# Shaping a minibinder against bacterial thiol peroxidase

The target, a bacterial thiol peroxidase: MPMNITSHGEKIATLNPPISGDAPDFELTDLKGNKIKLSKLEKPVLISVFPDINTRVCSLQTKHFNLEAAKHSEIDFLSISNNTADEQKNWCATEGVDMTILADDGTFGKAYGLILNGGPLEGRLARSVFVVKNGQIVYSEVLSELSDEPNYEKALAATK

The starting binder, 71 residues long: SSEEEREFERKFEEEFKPYQERERERRRELGLPPKTPEEEREDYRLMKPILRKEFDGDLEEAIEWLRRQAQ

In silico complex, binder last:
Amino acid sequence: MPMNITSHGEKIATLNPPISGDAPDFELTDLKGNKIKLSKLEKPVLISVFPDINTRVCSLQTKHFNLEAAKHSEIDFLSISNNTADEQKNWCATEGVDMTILADDGTFGKAYGLILNGGPLEGRLARSVFVVKNGQIVYSEVLSELSDEPNYEKALAATK
Amino acid sequence: SSEEEREFERKFEEEFKPYQERERERRRELGLPPKTPEEEREDYRLMKPILRKEFDGDLEEAIEWLRRQAQ
């Protein structure tokens, strides 16, 4: 059954049920032009997903995991939204970034079932966090309320 | 204050128009069908209180967000 997505308590979209099990592969280009393919990453991978990098909660989510990325070279931290690369570069210029920043071309959001259906944010990606180890999703959090922050502690614990 | 709220209403009306034009472009880029005028009016009605809450009542930040999205 589709889940209802709210922003500050207002229903604004629906989303297909979250995925589990095998982590769908993807290949996206980072802001430096490097191709990042999930199946080629050997460390545990934390994937931070949000609808728009320029909102307060997306910025807090990205800043939080960015600080953790600086401390944990044994984990690959990825930040994914379908903001354009230029929008992401503009954000990075003002905020400083140690994470890998990826712009979804549609393939990630579709494979992970994260594309918001309906409403003013239709087409953007639902706020979520995934941890992938050995090709398997070992942590999955998809926020039904977009103004809520993810559970950072649980997500990081899942990378162990 | 009520003066801050009237100024917000005025600025929101001004800035939401270019935001929606950019959103129409974004929808075309994503391959989504164009919204009807009624759907766009509903987006206006939903987004105003949502943005007000997103920035904890900092109305200038909410307006600046709209300007940034329209770029």
């Amino acid at each position: 059954m589709p889940m209802n997505i709210t922003s500050h308590g207002e229903k604004i979209a629906t989303l297909n049920p979250p995925i589990s099990g095998d982590a769908p592969d993807f290949e996206l280009t980072d802001l430096k032009g490097n191709k990042i393919k999930l199946s080629k990453l050997e460390k545990p991978v934390l994937i931070s997903v949000f609808p728009d990098i320029n909102t307060r909660v997306c910025s807090l989510q990205t800043k939080h995991f960015n600080l953790e990325a600086a401390k944990h070279s044994e984990i690959d931290f990825l930040s994914i939204s379908n903001n354009t690369a230029d929008e992401q570069k503009n954000w990075c210029a003002t905020e400083g970034v140690d994470m890998t920043i990826l712009a979804d071309d549609g393939t990630f959001g579709k494979a992970y079932g994260l594309i918001l259906n309906g409403g003013p944010l239709e087409g953007r990606l639902a706020r979520s966090v995934f941890v992938v180890k050995n090709g398997q999703i070992v942590y999955s959090e998809v926020l039904s309320e977009l103004s809520d922050e993810p559970n950072y502690e649980k997500a990081l614990a899942a990378t162990k | 204050s009520s003066e801050e709220e009237r100024e917000f209403e005025r600025k929101f009306e001004e800035e939401f128009k270019p935001y929606q034009e950019r959103e129409r472009e974004r929808r075309r880029e994503l391959g989504l069908p164009p919204k009807t005028p009624e759907e766009e009016r509903e987006d206006y009605r939903l987004m105003k209180p949502i943005l007000r809450k997103e920035f904890d009542g900092d109305l200038e930040e909410a307006i600046e967000w709209l300007r940034r999205q329209a770029q």

The site consists largely of target loops and includes the stretches from Ser7 to Glu10, Asn54 to Arg56 and Gly119 to Arg124. The binder meets it with three helices and a connecting loop. Every complex described here is a model, and every binding outcome is predicted from such models rather than measured. Each trial starts from the best design so far and is compared with it.

## Contacts across the three helices

Trial 1. Binder Asp56, in a loop, only grazes target Arg56. What does D56G do?

Result: Binding is expected to stay about the same, and the change is not kept. Gly56 makes no steady contact, and binder Arg26 loses a hydrogen bond to target Asn82's backbone. The aspartate probably contributes little.

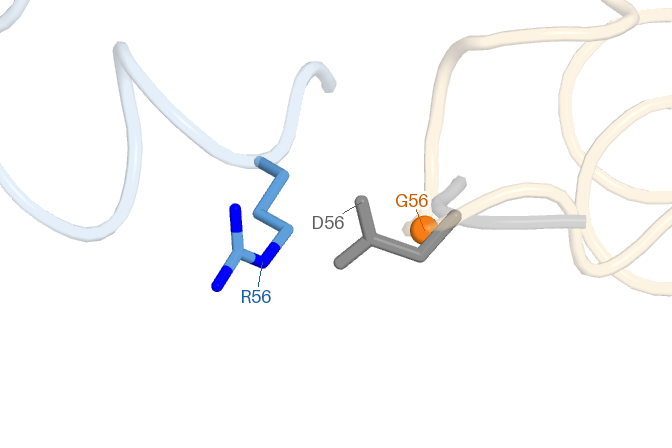
D56G near target Arg56, with the old side chain gray, the new one orange and target residues blue. The close-ups each come from a single predicted structure, whose polar contacts are dashed; the text counts only contacts that most of the models share.

Trial 2. Binder Glu23 forms a salt bridge with target Arg124, Leu46 brushes target Glu10 and Pro120, and Lys53 rests against target His8. How do E23Y, L46R and K53N fare together?

Result: They are expected to hurt greatly. The binder cannot be placed reliably, and no single change can be blamed.

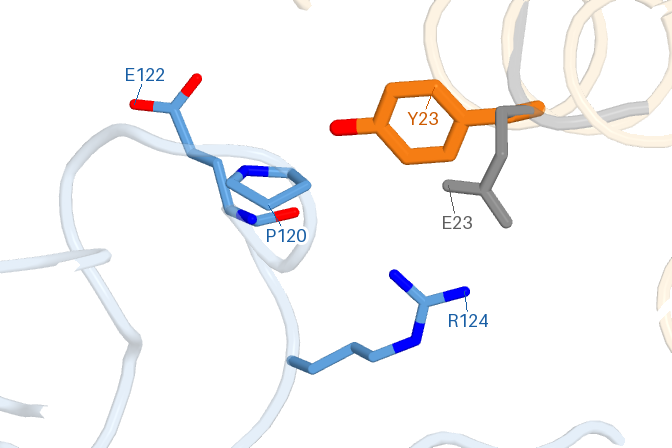
E23Y, laid onto the earlier design's pose, near target Pro120, Glu122 and Arg124.

Trial 3. In helix 2, binder Asp43 lies against target Pro120. What comes of D43F?

Result: This is expected to hurt badly. The modelled complex becomes uncertain, perhaps because the ring is too bulky so close to the target loop.

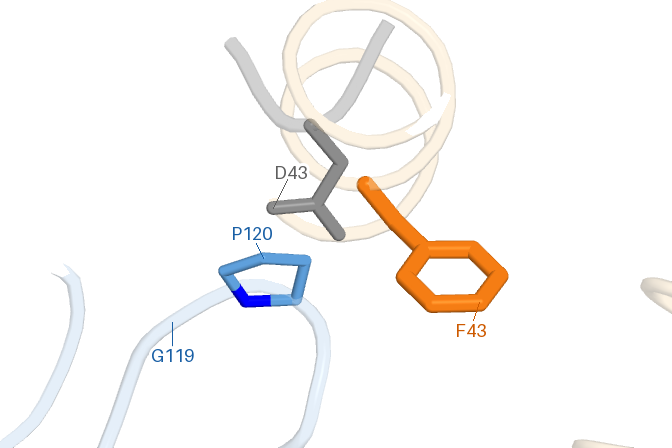
D43F beside target Gly119 and Pro120.

Trial 4. What about D43S, a smaller side chain at that same contact with target Pro120?

Result: Serine is expected to hurt too, though less. The placement is again unclear. Bulk cannot explain both losses, so aspartate's charge or shape may matter.

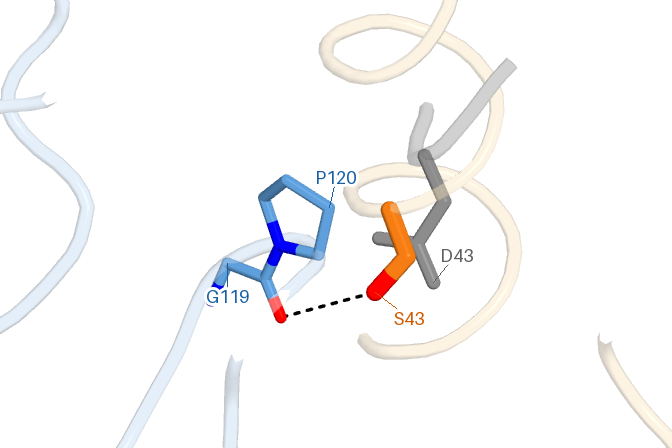
D43S beside target Gly119 and Pro120.

Trial 5. Binder Asp43 meets target Pro120, Asp56 grazes target Arg56, and Gln69 in helix 3 just reaches target Asp52 and Asn54. What follows from D43I, D56Q and Q69D?

Result: The set is expected to hurt severely, and gives no dependable arrangement. Losing Asp43 is a plausible cause, given the previous trials, but is not isolated here.

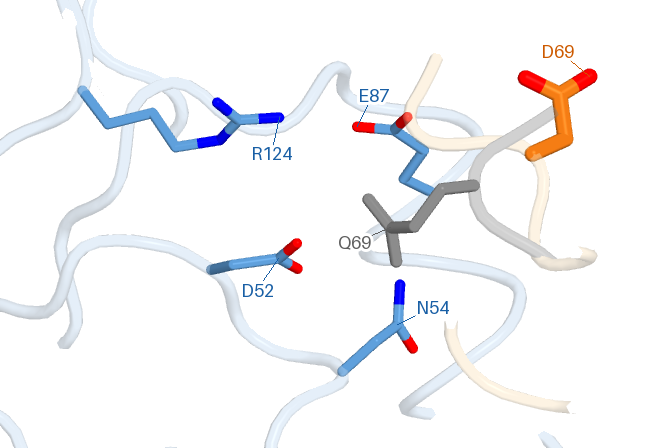
Q69D, overlaid on the earlier design's pose, near target Asp52, Asn54, Glu87 and Arg124.

Trial 6. Binder Ile50 sits against target Ser7 and Glu10, Glu54 hydrogen-bonds to target His8 and Arg56, and Gln69 skims target Asp52 and Asn54. What do I50H, E54L and Q69K do?

Result: Together they are expected to hurt greatly. Without a trustworthy pose, the contacts offer no explanation.

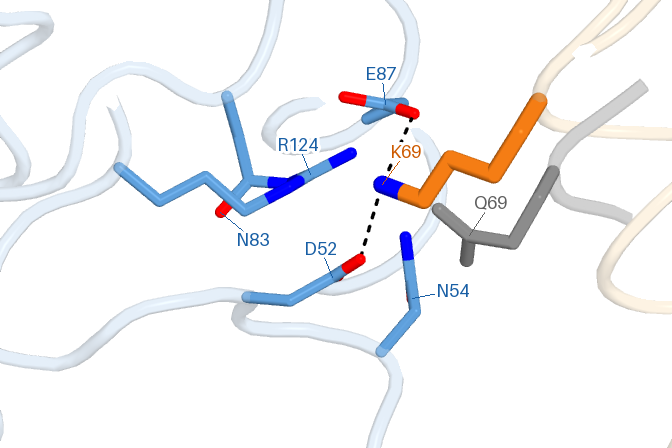
Q69K near target Asp52, Asn54, Glu87 and Arg124.

Trial 7. Binder Arg26, in helix 1, hydrogen-bonds to target Asn82, pairs with target Glu87 and leans on the like-charged target Arg124. How does the charge reversal R26E fare?

Result: It is expected to hurt badly, leaving the binder's position unresolved. Glutamate could attract Arg124, but repulsion from Glu87 and the loss of arginine's hydrogen bonds may outweigh that.

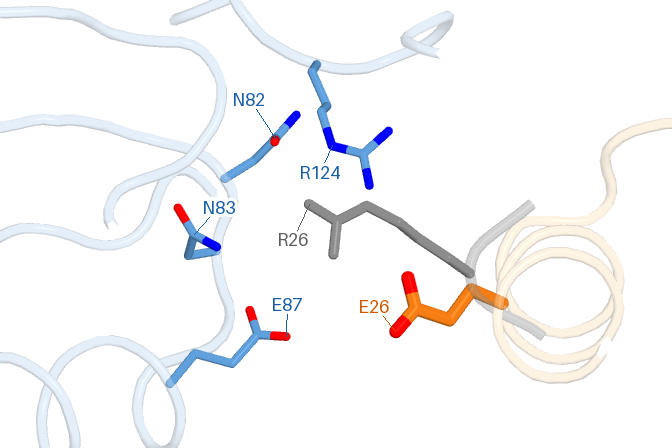
R26E, laid onto the earlier design's pose, near target Asn82, Asn83, Glu87 and Arg124.

## Helix 2 near target His8 and Leu146

Trial 8. Binder Lys53 rests against target His8. What happens with K53L?

Result: Leucine is expected to help greatly and is carried forward. It still touches His8, but the pose shifts. Binder Tyr19 gains a hydrogen bond to target Pro120's backbone, binder Lys35 pairs with target Glu122, and binder Glu42 nears the like-charged target Glu10. Binder Glu23 and Arg26 lose their salt bridges to target Arg124 and Glu87. Removing a long, positive side chain may let the binder settle more favorably.

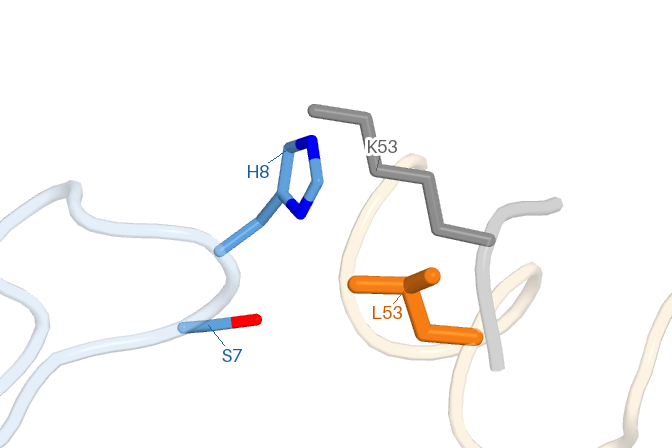
K53L beside target Ser7 and His8.

Trial 9. With binder Leu53 now against target His8, what does L53N bring?

Result: Asparagine is expected to help further and joins the best design so far. It keeps the His8 contact and adds a hydrogen bond to it, while binder Glu54 loses one to target Thr55. A neutral amide seems to suit this polar partner, so Asn53 alone probably did not cause trial 2's loss.

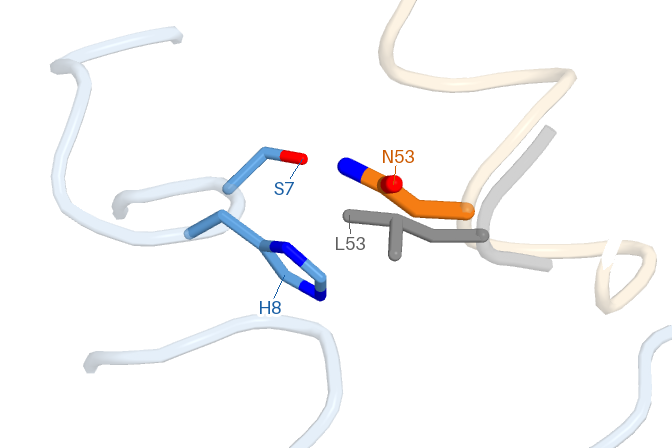
L53N beside target Ser7 and His8.

Trial 10. Binder Glu54 shares a backbone-to-backbone hydrogen bond with target Arg56 and lies against target Leu146. What is the effect of E54I?

Result: Little difference is expected, so Glu54 stays. Isoleucine preserves both contacts, suggesting that the charge is dispensable. Binder Ile50 also reaches target Leu121, and binder Asn53 bonds to target Ser147, without evident benefit.

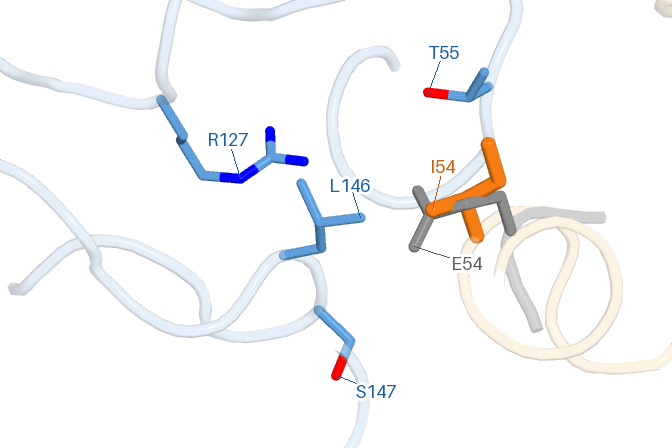
E54I among target Thr55, Arg127, Leu146 and Ser147.

## Around target Glu10 and Pro120

Trial 11. Binder Leu46, in helix 2, now nestles against target Glu10, Ile12 and Pro120. How does L46F fare?

Result: This change is expected to hurt severely. No reliable pose emerges, possibly because a rigid ring cannot fit where leucine spans two target segments.

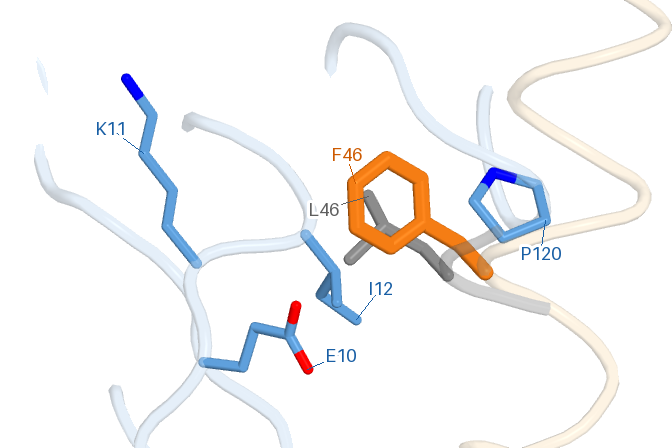
L46F among target Glu10, Lys11, Ile12 and Pro120.

Trial 12. Binder Tyr19 hydrogen-bonds to target Pro120 and Arg124, Lys35 engages target Gly119 and Glu122, and Glu54 contacts target Arg56 and Leu146. What comes of Y19W, K35Y and E54W?

Result: They are expected to hurt greatly, and the binder's placement becomes doubtful. Crowding or lost polar bonds could be responsible, at any of these positions.

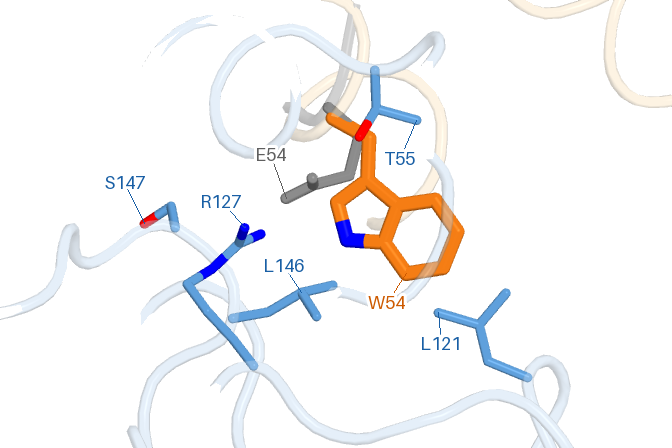
E54W, overlaid on the earlier design's pose, near target Thr55, Leu121, Arg127 and Leu146.

Trial 13. Binder Pro49, in helix 2, has no lasting target contact. What does P49R do?

Result: It is expected to leave binding much as it is, and is set aside. Arg49 forms a salt bridge with target Glu10 and hydrogen-bonds to the backbone of target Ser7 and His8. These may be offset by the cost of fixing a flexible side chain, or by binder Met47 leaving target Leu121.

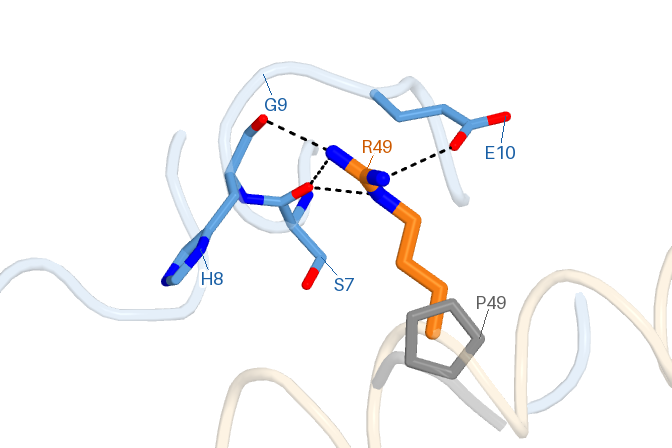
P49R beside target Ser7, His8, Gly9 and Glu10.

Trial 14. Binder Tyr19 bonds to target Pro120 and Arg124, and Lys35 to target Gly119 and Glu122, while Glu60 in helix 3 has no steady target partner. What about Y19F, K35R and E60D?

Result: These conservative changes are expected to hurt. Phe19 and Arg35 only skim the target, and Asp60 stays clear of it. Phenylalanine lacks tyrosine's hydrogen-bonding hydroxyl, which may matter, though its share is not isolated.

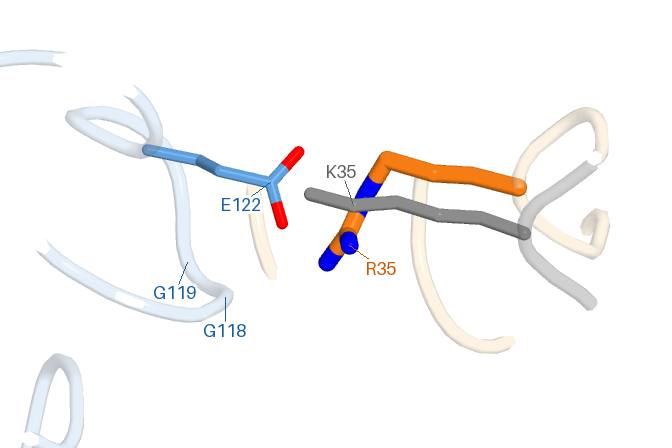
K35R near target Gly118, Gly119 and Glu122.

## Target Arg124, Glu122 and the helix 2 contacts

Trial 15. Binder Gln69 now hydrogen-bonds to target Arg124. What follows from Q69F?

Result: Phenylalanine is expected to hurt badly. It lies against Arg124 without the hydrogen bond, and binder Lys35 loses its salt bridge to target Glu122. Those losses seem to outweigh binder Glu54's new bonds with target Arg127 and Ser147.

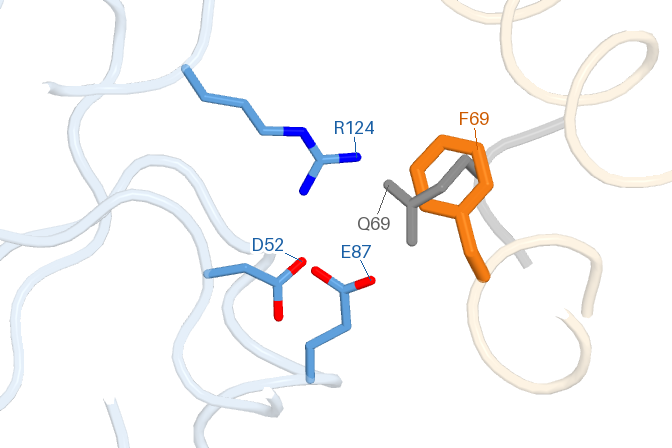
Q69F near target Asp52, Glu87 and Arg124.

Trial 16. Binder Glu23 now only brushes target Glu122, Pro49 lacks a steady contact, and Glu54 meets target Arg56 and Leu146. How do E23N, P49L and E54I fare?

Result: The combination is expected to help, and all three are kept. Asn23 hydrogen-bonds to target Glu122, Leu49 covers target Ser7 and Glu10, and Ile54 fits against target Thr55 and Leu146. Binder Ile50 gains target Leu121, while binder Phe55 and Asp56 release target Thr55 and Arg56. Less repulsion near Glu122 and added nonpolar packing may both contribute. E54I alone was neutral, and no single change can take the credit.

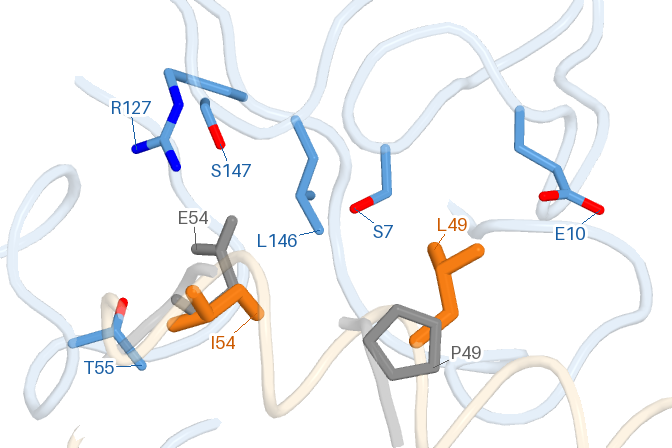
E54I and P49L with target Ser7, Glu10, Thr55 and Leu146.

Trial 17. From its loop, binder Lys35 hydrogen-bonds to target Gly119's backbone and forms a salt bridge with target Glu122. What does K35R do alone?

Result: Arginine is expected to hurt, so lysine stays. Despite having the same charge, Arg35 merely grazes target Gly118, Gly119 and Glu122. Lysine's compact tip probably serves both partners better, and this change could explain some or all of trial 14's loss.

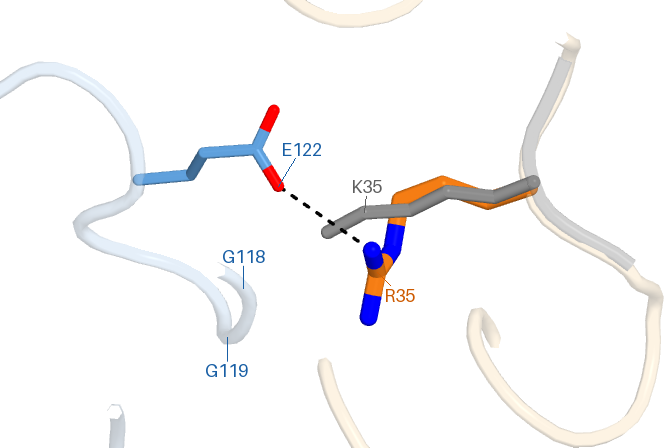
K35R beside target Gly118, Gly119 and Glu122.

## The whole interface

The best design overall comes from trial 16: SSEEEREFERKFEEEFKPYQERNRERRRELGLPPKTPEEEREDYRLMKLILRNIFDGDLEEAIEWLRRQAQ

It differs from the start by E23N, P49L, K53N and E54I. Its interface is modelled with confidence, and it is predicted to bind far better than the starting design.

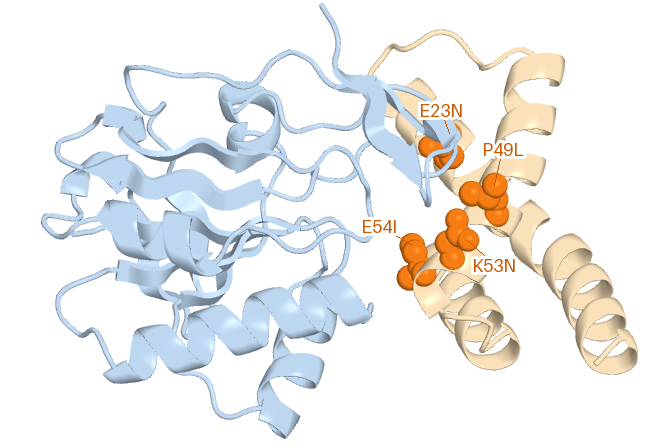
The final complex, with the target pale blue, the binder pale orange and side chains that differ from the start as orange spheres.

The predictions favor a nonpolar face on helix 2, built from binder Leu46, Met47, Leu49, Ile50 and Ile54, covering target Ser7, Glu10, Ile12, Thr55, Pro120, Leu121 and Leu146. Positions 49 and 54 tolerate charged residues too. The clearest gain is at binder position 53, where target His8 prefers a neutral neighbor to lysine, ideally one that hydrogen-bonds, as asparagine does.

Around that face, they favor closely matched polar groups. Binder Tyr19 and Lys35 bond to the backbone of target Pro120 and Gly119, binder Asn23, Arg26, Arg27 and Lys35 engage target Glu122, and binder Gln69 bonds to target Arg124. Binder Trp65, never varied, contacts target Asp52, Thr55 and Arg124.

In the binder, the predictions argue against replacing Asp43, reversing the charge of Arg26, putting phenylalanine at position 46 or 69, and exchanging Lys35 even for arginine.